# Mutating a minibinder against a bacterial M14 carboxypeptidase domain

The surface covered by this binder combined an exposed strand edge, a largely hydrophobic helix face beside it, and nearby loops. It belonged to a bacterial peptidase M14 carboxypeptidase A domain-containing protein. All structures and outcomes here were computed rather than measured, so every binding effect is a prediction.

Target: MAKIQPGLTLNLHEYGGDAFWFSARHQRGDDDQIWEQHMTDQMILAVAQSGAKLAPADYLPGSFFTRGERGVFWLDAQKRGEGLNLADFAANRYGPSFTIETGMQASFEHRGRVAMLAAQAAVTVFEQRYAS

Starting binder, 64 residues: MKLTFKFSNGIEFQIIIPKEGPFAIVRVKYIGSKKYLEEKTVKKSEIQKIIKEQMKKNLPKPPN

Structure prediction before any mutation:
């Protein structure tokens, strides 16, 4: 089934920790994965320039992710037991989906600023891919 | 193209940006609902401001 329209989904979450990170779903296409990497690179660059603490690559247990990078963890929905075979299929049809996790040990103002910077970076790169 | 923001307070915010023209459609709803709480047309030049407003409104506040 062909994509109806290009889409970007950002899930804005918080958790009890002290570091910023986000999760991403692997799409299957080579071009999609290249653009996912561009998006995550720009999101991380923006967050790092704000002075936020980024989670190290081993911050989370490896049983939930196919790989981790500084600030980024790629989901394996099968390993998480979320029943996301359909969600992985939808991601390959609708476009990239990220869950942004801000640590609640940081101030509300800091969390808001970091979340906004990450979201704006993702939107900017997404627009670069699909707006022209 | 379509931008979707889902917040932990249960709010979903969507922006639908047509390829041509100066306008976009903004929608607010509860996650999982098929009915919109709000739907309006905005200028594309306002989209960044609108995202900032929704982020400030819907990001969770400190526990205290």
């Amino acid at each position: 089934m062909a994509k109806i329209q290009p889409g970007l989904t950002l899930n804005l979450h918080e958790y009890g920790g002290d570091a910023f990170w986000f999760s991403a779903r692997h799409q299957r296409g080579d071009d999609d994965q290249i653009w996912e990497q561009h998006m995550t690179d720009q999101m991380i660059l923006a967050v790092a320039q704000s002075g936020a603490k980024l989670a190290p690559a081993d911050y989370l247990p490896g049983s939930f992710f196919t790989r981790g990078e500084r600030g980024v963890f790629w989901l394996d929905a099968q390993k998480r037991g979320e029943g996301l075979n359909l969600a992985d299929f939808a991601a390959n049809r609708y476009g990239p989906s990220f869950t942004i996790e801000t640590g609640m040990q940081a101030s509300f103002e800091h969390r808001g600023r970091v979340a906004m910077l990450a979201a704006q970076a993702a939107v900017t790169v997404f627009e670069q891919r699909y707006a022209s | 193209m379509k931008l979707t923001f889902k917040f932990s307070n249960g709010i979903e915010f969507q922006i639908i940006i047509p390829k041509e023209g100066p306008f976009a459609i903004v929608r607010v709803k509860y996650i999982g609902s098929k009915k919109y709480l709000e739907e309006k047309t905005v200028k594309k030049s306002e989209i960044q401001k609108i995202i900032k407003e929704q982020m400030k409104k819907n990001l969770p506040k400190p526990p205290n």

The binder's first strand paired with the target backbone from Pro6 to Leu12, laying its Leu3, Phe5 and Phe7 against target leucines. Its helix covered target Met116, and its tail reached target Glu14, Phe108 and Arg111. Each mutant was compared with the baseline, the best design up to that point.

## Threonine 4 to histidine, lysine 6 to glutamine

This mutant ranked far lower and could not be placed reliably. Both original residues had hydrogen-bonded to the target backbone and contacted target Thr9. Threonine favors strands, so losing it may have weakened the pairing.

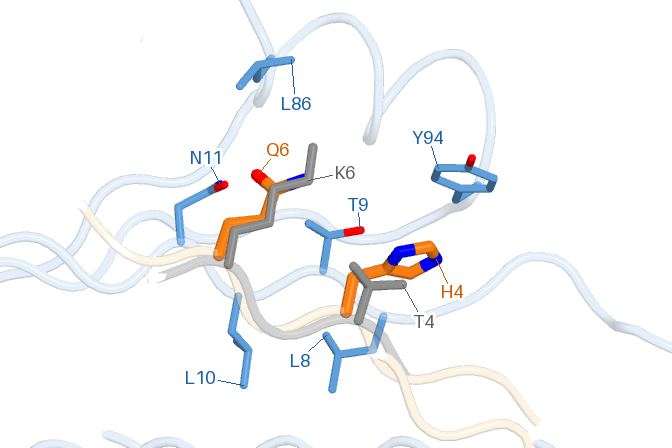
Threonine 4 to histidine and lysine 6 to glutamine near target Thr9 and Leu10, with old side chains gray, new ones orange and target residues blue. Only one of the repeated predictions is pictured each time, with dashes for its possible hydrogen bonds; some don't hold up in repeat predictions, and the text doesn't count them.

## Phenylalanine 5 to arginine, isoleucine 16 to alanine, lysine 19 to glutamine

The trio came out far behind in the prediction, with no dependable pose. Binder positions 16 and 19 had only grazed the target, making the likelier cause a charge where Phe5 had met target Leu10 and Leu12.

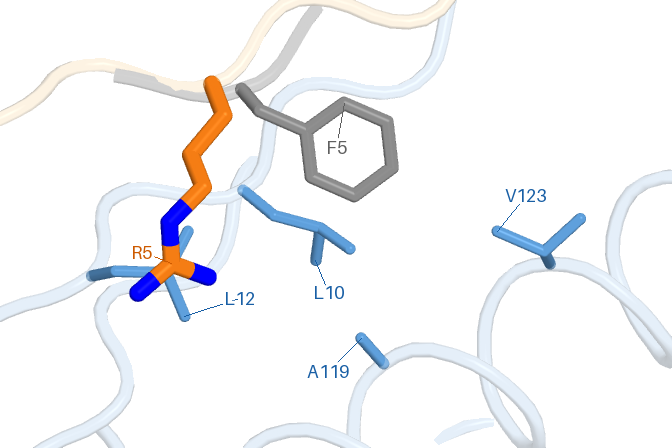
Phenylalanine 5 to arginine, overlaid on the earlier pose, near target Leu10 and Leu12.

## Phenylalanine 5 to methionine, lysine 61 to glutamate

These mutations were computed to be unfavorable. Binder Met5 kept target Leu12 but lost Leu10, while Glu61 gave up most of the lysine's contact with target Phe108. Either loss of nonpolar packing could have mattered.

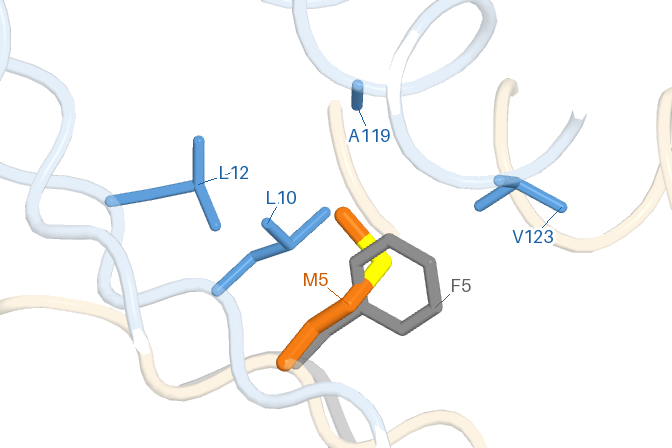
Phenylalanine 5 to methionine near target Leu10 and Leu12.

## Phenylalanine 5 to arginine, serine 8 to aspartate, leucine 59 to phenylalanine

The mutant ranked much worse, and its placement was uncertain. Besides repeating the arginine, it replaced a hydrogen-bond partner of target Glu14 with a like charge, and enlarged a residue lying against target Leu12, Phe108 and Gly112.

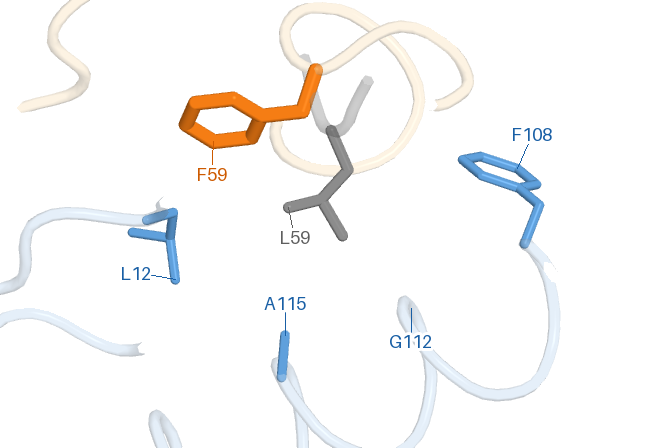
Leucine 59 to phenylalanine, overlaid on the earlier pose, near target Leu12 and Phe108.

## Methionine 1 to glutamine, leucine 3 to glycine, lysine 52 to isoleucine

This set was predicted to destabilize the complex greatly, and no convincing pose emerged. Binder Met1 and Leu3 had covered target Phe126, with Leu3 also reaching Leu8 and Val123. Glycine probably both removed packing and loosened the strand.

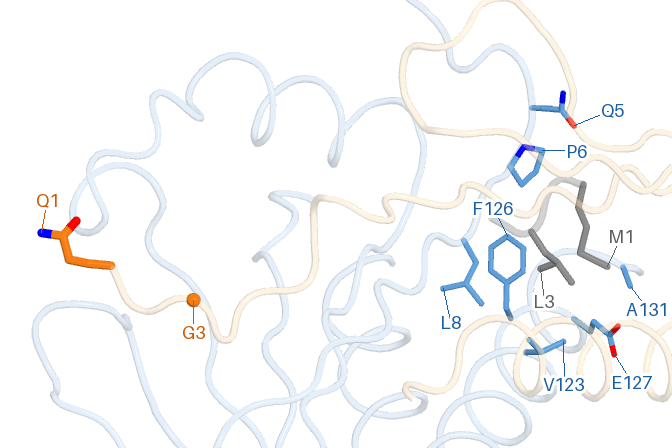
Methionine 1 to glutamine and leucine 3 to glycine, overlaid on the earlier pose, near target Val123 and Phe126.

## Lysine 2 to leucine, leucine 3 to alanine, lysine 19 to arginine

The combination ranked lower. Binder Ala3 retained target Leu8 but was too short for Val123 and Phe126, and position 2 lost its backbone bond to target Pro6. New hydrogen bonds from binder Gln48 to target Gln120 apparently did not compensate.

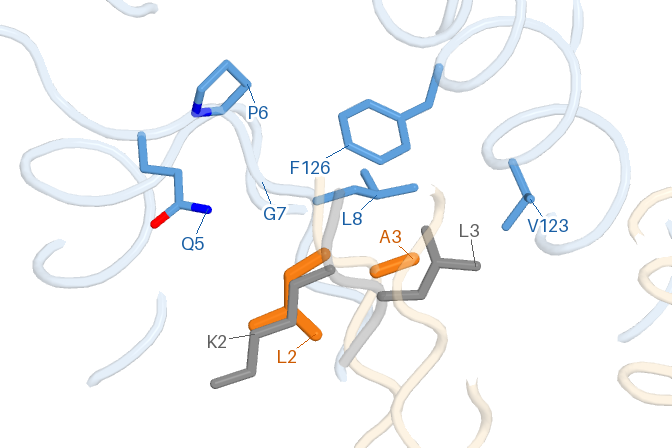
Lysine 2 to leucine and leucine 3 to alanine near target Pro6, Leu8 and Phe126.

## Proline 60 to glutamine, proline 62 to aspartate

This pair came out ahead in the prediction and became the baseline. Binder Gln60 kept the backbone bond to target Arg111 and added one to Glu14, plausibly because glutamine has the backbone NH that proline lacks. Binder Asp62 gave up the proline's contact with target Phe108.

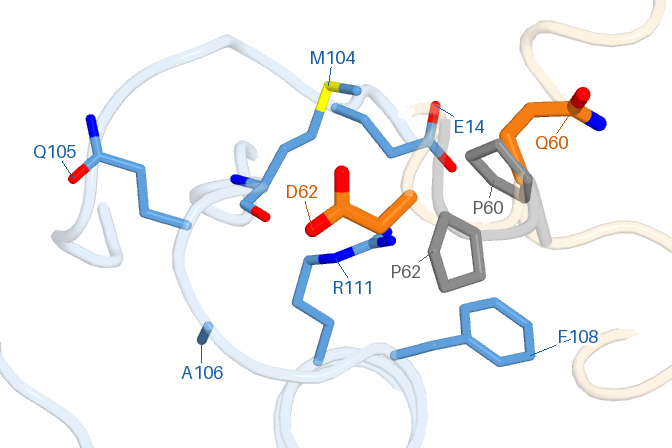
Proline 60 to glutamine and proline 62 to aspartate near target Glu14, Phe108 and Arg111.

## Phenylalanine 7 to valine, serine 8 to glycine, isoleucine 17 to valine

The mutant ranked worse and bound differently in the model. The smaller residues at 7 and 8 only brushed target Leu12 and Glu14, while binder Val17, on the second strand, paired with target Gly7 and Leu8.

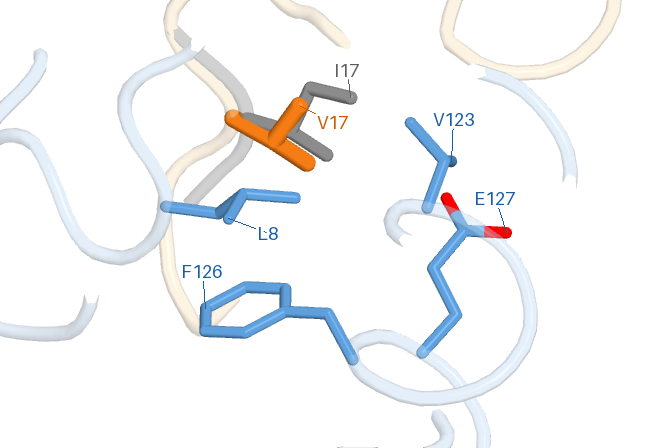
Isoleucine 17 to valine near target Leu8 and Phe126, with the old binder overlaid on the new pose.

## Threonine 4 to lysine, lysine 52 to isoleucine, aspartate 62 to proline

These changes were computed to be highly unfavorable. Yet binder position 4 kept its strand pairing, 52 stayed against target Met116, and 62 remained free. The contacts did not explain the drop.

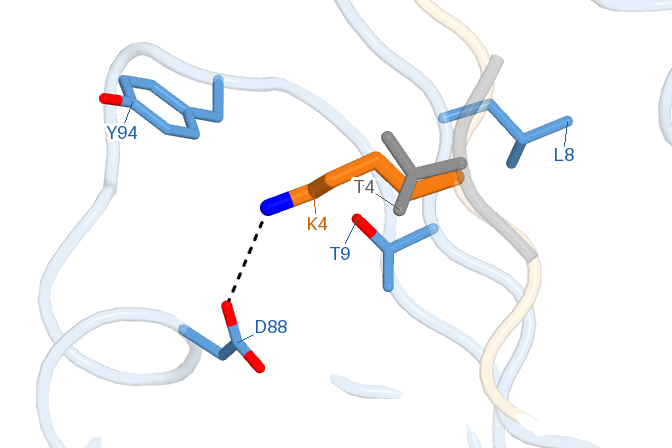
Threonine 4 to lysine near target Leu8 and Thr9.

## Leucine 3 to valine, phenylalanine 7 to proline

This mutant fell far behind in the prediction, with a changed pose. Binder Val3 had no lasting contact, and Pro7 left target Leu12. Proline suits strands poorly and probably disrupted this one.

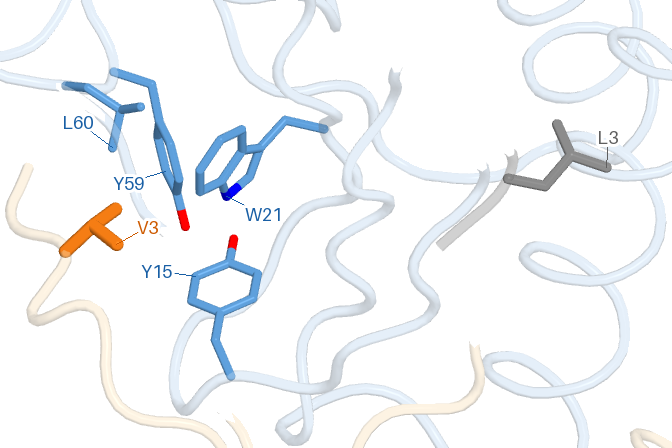
Leucine 3 to valine with target Tyr15 and Trp21, the old binder overlaid on the new pose.

## Glutamine 48 to tryptophan, aspartate 62 to lysine, proline 63 to leucine

The trio ranked higher, and all three were carried forward. Where glutamine had skimmed the target helix, binder Trp48 lay across its Met116, Ala119, Gln120 and Val123. Binder Leu63 added target Glu14 and Tyr15 to the proline's Met104 contact, while Lys62 contributed little contact. Both larger hydrophobic residues plausibly helped, although binder Leu3 lost target Phe126.

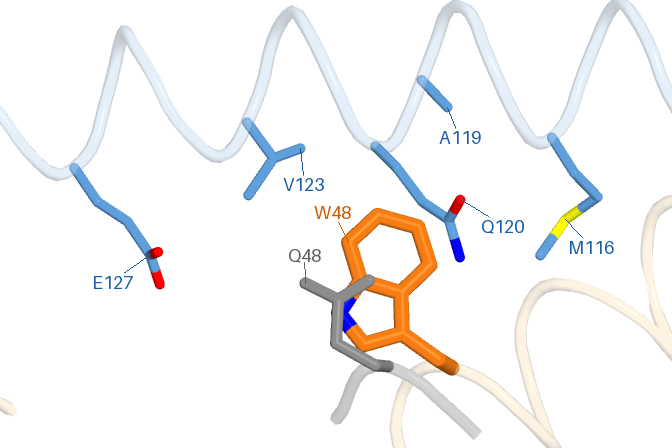
Glutamine 48 to tryptophan near target Met116, Ala119, Gln120 and Val123.

## Glutamine 54 to glutamate, methionine 55 to phenylalanine, lysine 62 to aspartate

The ranking was essentially unchanged, so the baseline stayed. Binder Phe55 kept target Leu12, Ala115 and Met116 and added Ala119, suggesting room for a ring. Positions 54 and 62 remained peripheral.

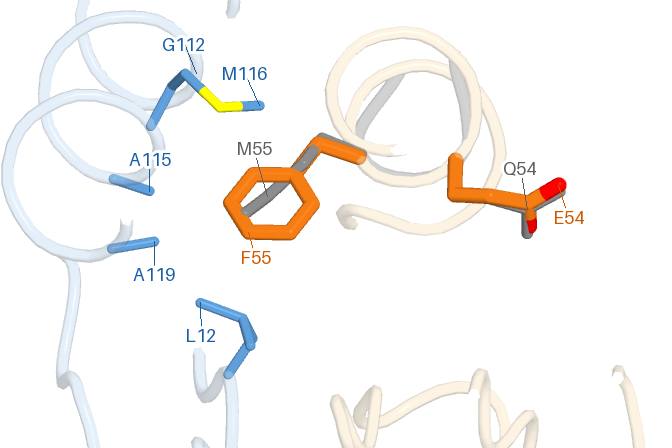
Methionine 55 to phenylalanine and glutamine 54 to glutamate, with target Leu12, Ala115 and Met116.

## Lysine 52 to glutamate, glutamine 60 to proline

This pair came out level in the prediction and was not kept. Binder Glu52 still touched target Met116. Restoring Pro60 traded the backbone bond to target Glu14 for contact with Met104, so that bond appeared dispensable in this background.

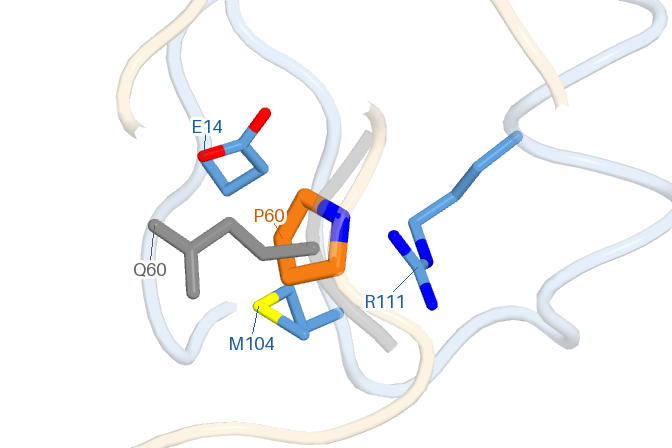
Glutamine 60 to proline near target Glu14, Met104 and Arg111.

## Phenylalanine 5 to serine, lysine 6 to glutamine, leucine 59 to tyrosine

The mutant ranked worse and shifted on the target. Binder Ser5 moved from target Leu10 to Tyr15, Gln6 lost the strand pairing, and Tyr59 exchanged target Leu12 for Glu14. Losing the aromatic anchor may have let the strand slip.

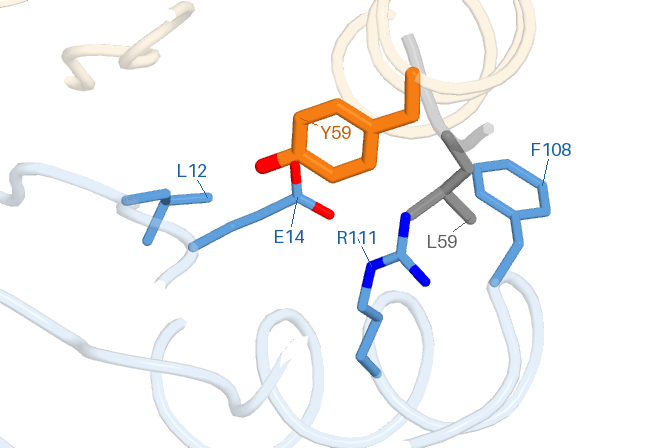
Leucine 59 to tyrosine near target Glu14 and Phe108, with the old binder overlaid on the new pose.

## Phenylalanine 5 to isoleucine, lysine 6 to proline, isoleucine 51 to valine

Strong destabilization was predicted, along with a different pose. Binder Pro6 could not donate the backbone hydrogen bond that lysine had, and Ile5 moved to target Tyr15. Binder Val51 still reached target Met116.

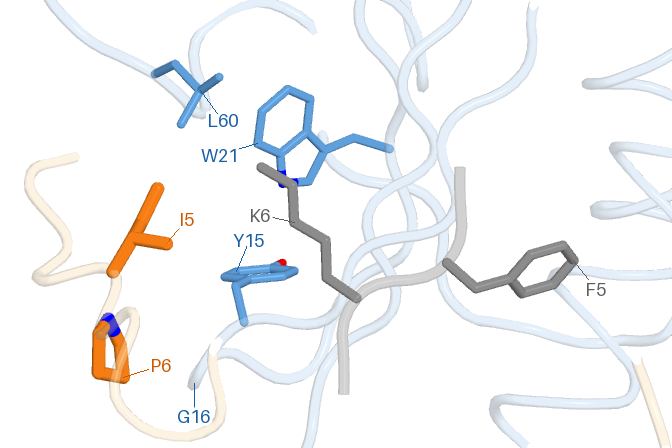
Lysine 6 to proline and phenylalanine 5 to isoleucine near target Tyr15 and Gly16, with the old binder overlaid on the new pose.

## Phenylalanine 7 to methionine, leucine 63 to phenylalanine

These two ranked far lower. Binder Met7 held target Leu12, but Phe63 lost target Glu14, Tyr15 and Met104, and binder Ser8 lost its bond to target Glu14. The ring may have fitted the tail site poorly.

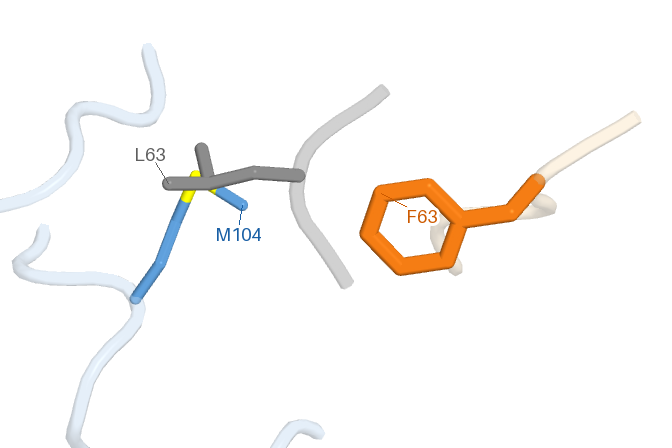
Leucine 63 to phenylalanine with target Met104, the old binder overlaid on the new pose.

## Phenylalanine 5 to methionine, phenylalanine 7 to glutamate

This mutant came out well behind in the prediction, in another pose. Binder positions 5 and 7 left target Leu10 and Leu12, consistent with a carboxylate being a poor partner for leucine.

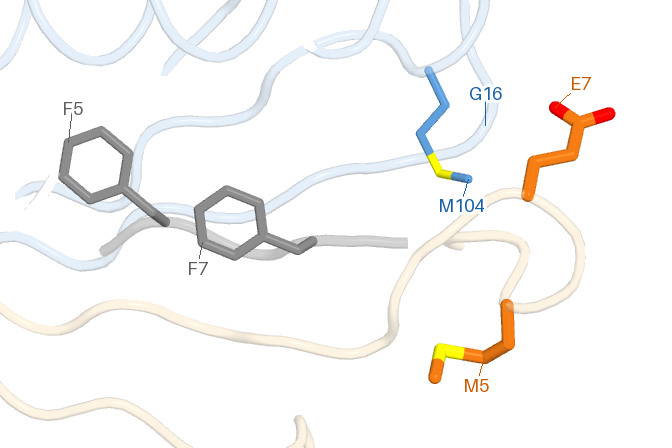
Phenylalanine 5 to methionine and phenylalanine 7 to glutamate with target Gly16 and Met104, the old binder overlaid on the new pose.

## Lysine 2 to glycine, lysine 6 to methionine

The pair was computed to be very unfavorable. Binder Met6 kept the pairing and added target Leu86, but Gly2 lost the bond to target Pro6, perhaps by fraying the strand. The binder's tail also let go of target Leu12 at position 59 and Glu14 at position 60.

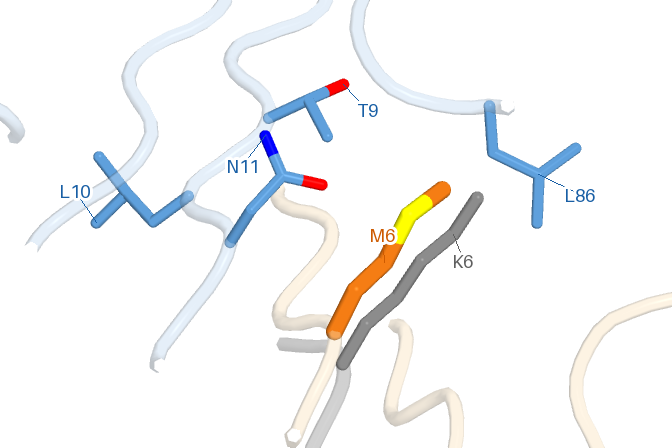
Lysine 6 to methionine near target Thr9, Asn11 and Leu86.

## Methionine 1 to glutamate, lysine 6 to serine, isoleucine 51 to alanine

The mutant ranked much worse and was repositioned. Binder Glu1 left target Phe126 and Glu127, possibly repelled by the latter, and Ser6 lost the strand pairing. Binder Ala51 still touched target Met116.

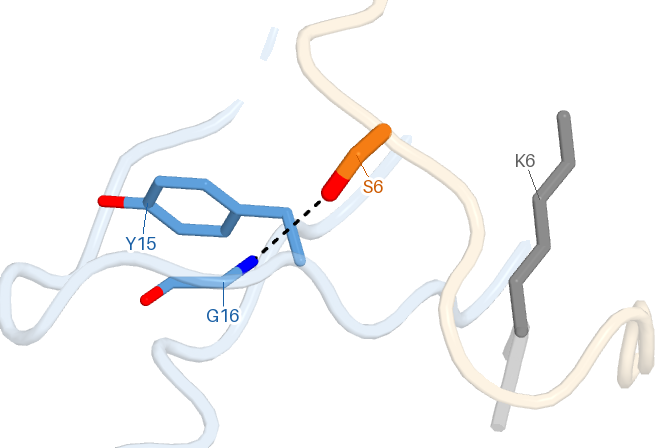
Lysine 6 to serine near target Tyr15 and Gly16, with the old binder overlaid on the new pose.

## What this target wants from a binder

The best design carried glutamine 48 to tryptophan, proline 60 to glutamine, proline 62 to lysine and proline 63 to leucine. It ranked far above the start, with a confidently predicted interface.

Final binder: MKLTFKFSNGIEFQIIIPKEGPFAIVRVKYIGSKKYLEEKTVKKSEIWKIIKEQMKKNLQKKLN

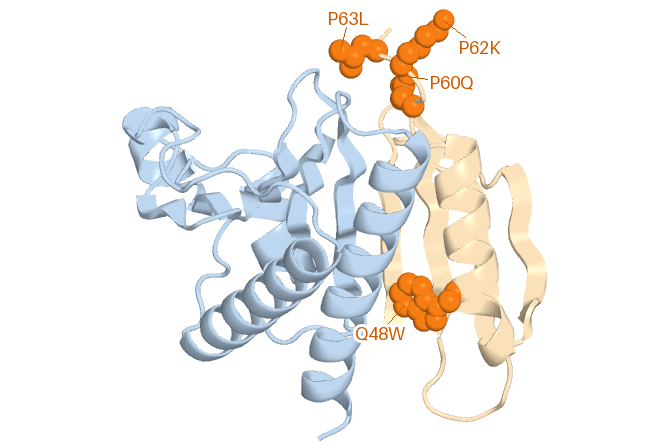
The final complex, target pale blue and binder pale orange, with side chains that differ from the start as orange spheres.

The predictions favored an intact first strand, paired through binder Lys2, Thr4 and Lys6. Its Met1, Leu3, Phe5 and Phe7 supplied bulky hydrophobic cover for the target's strand leucines, Val123 and Phe126, and its Ser8 hydrogen-bonded to target Glu14.

On the binder's helix, they favored tryptophan at 48 and hydrophobic residues at 51 and 55, around target Met116. In the tail, they favored leucines at 59 and 63 and backbone bonding to target Arg111. Binder positions 54 and 62 looked permissive.

Since mutations came in groups, these individual preferences remain inferences. The clearest things to avoid were glycine or proline in the pairing strand, and small or charged residues on its hydrophobic face.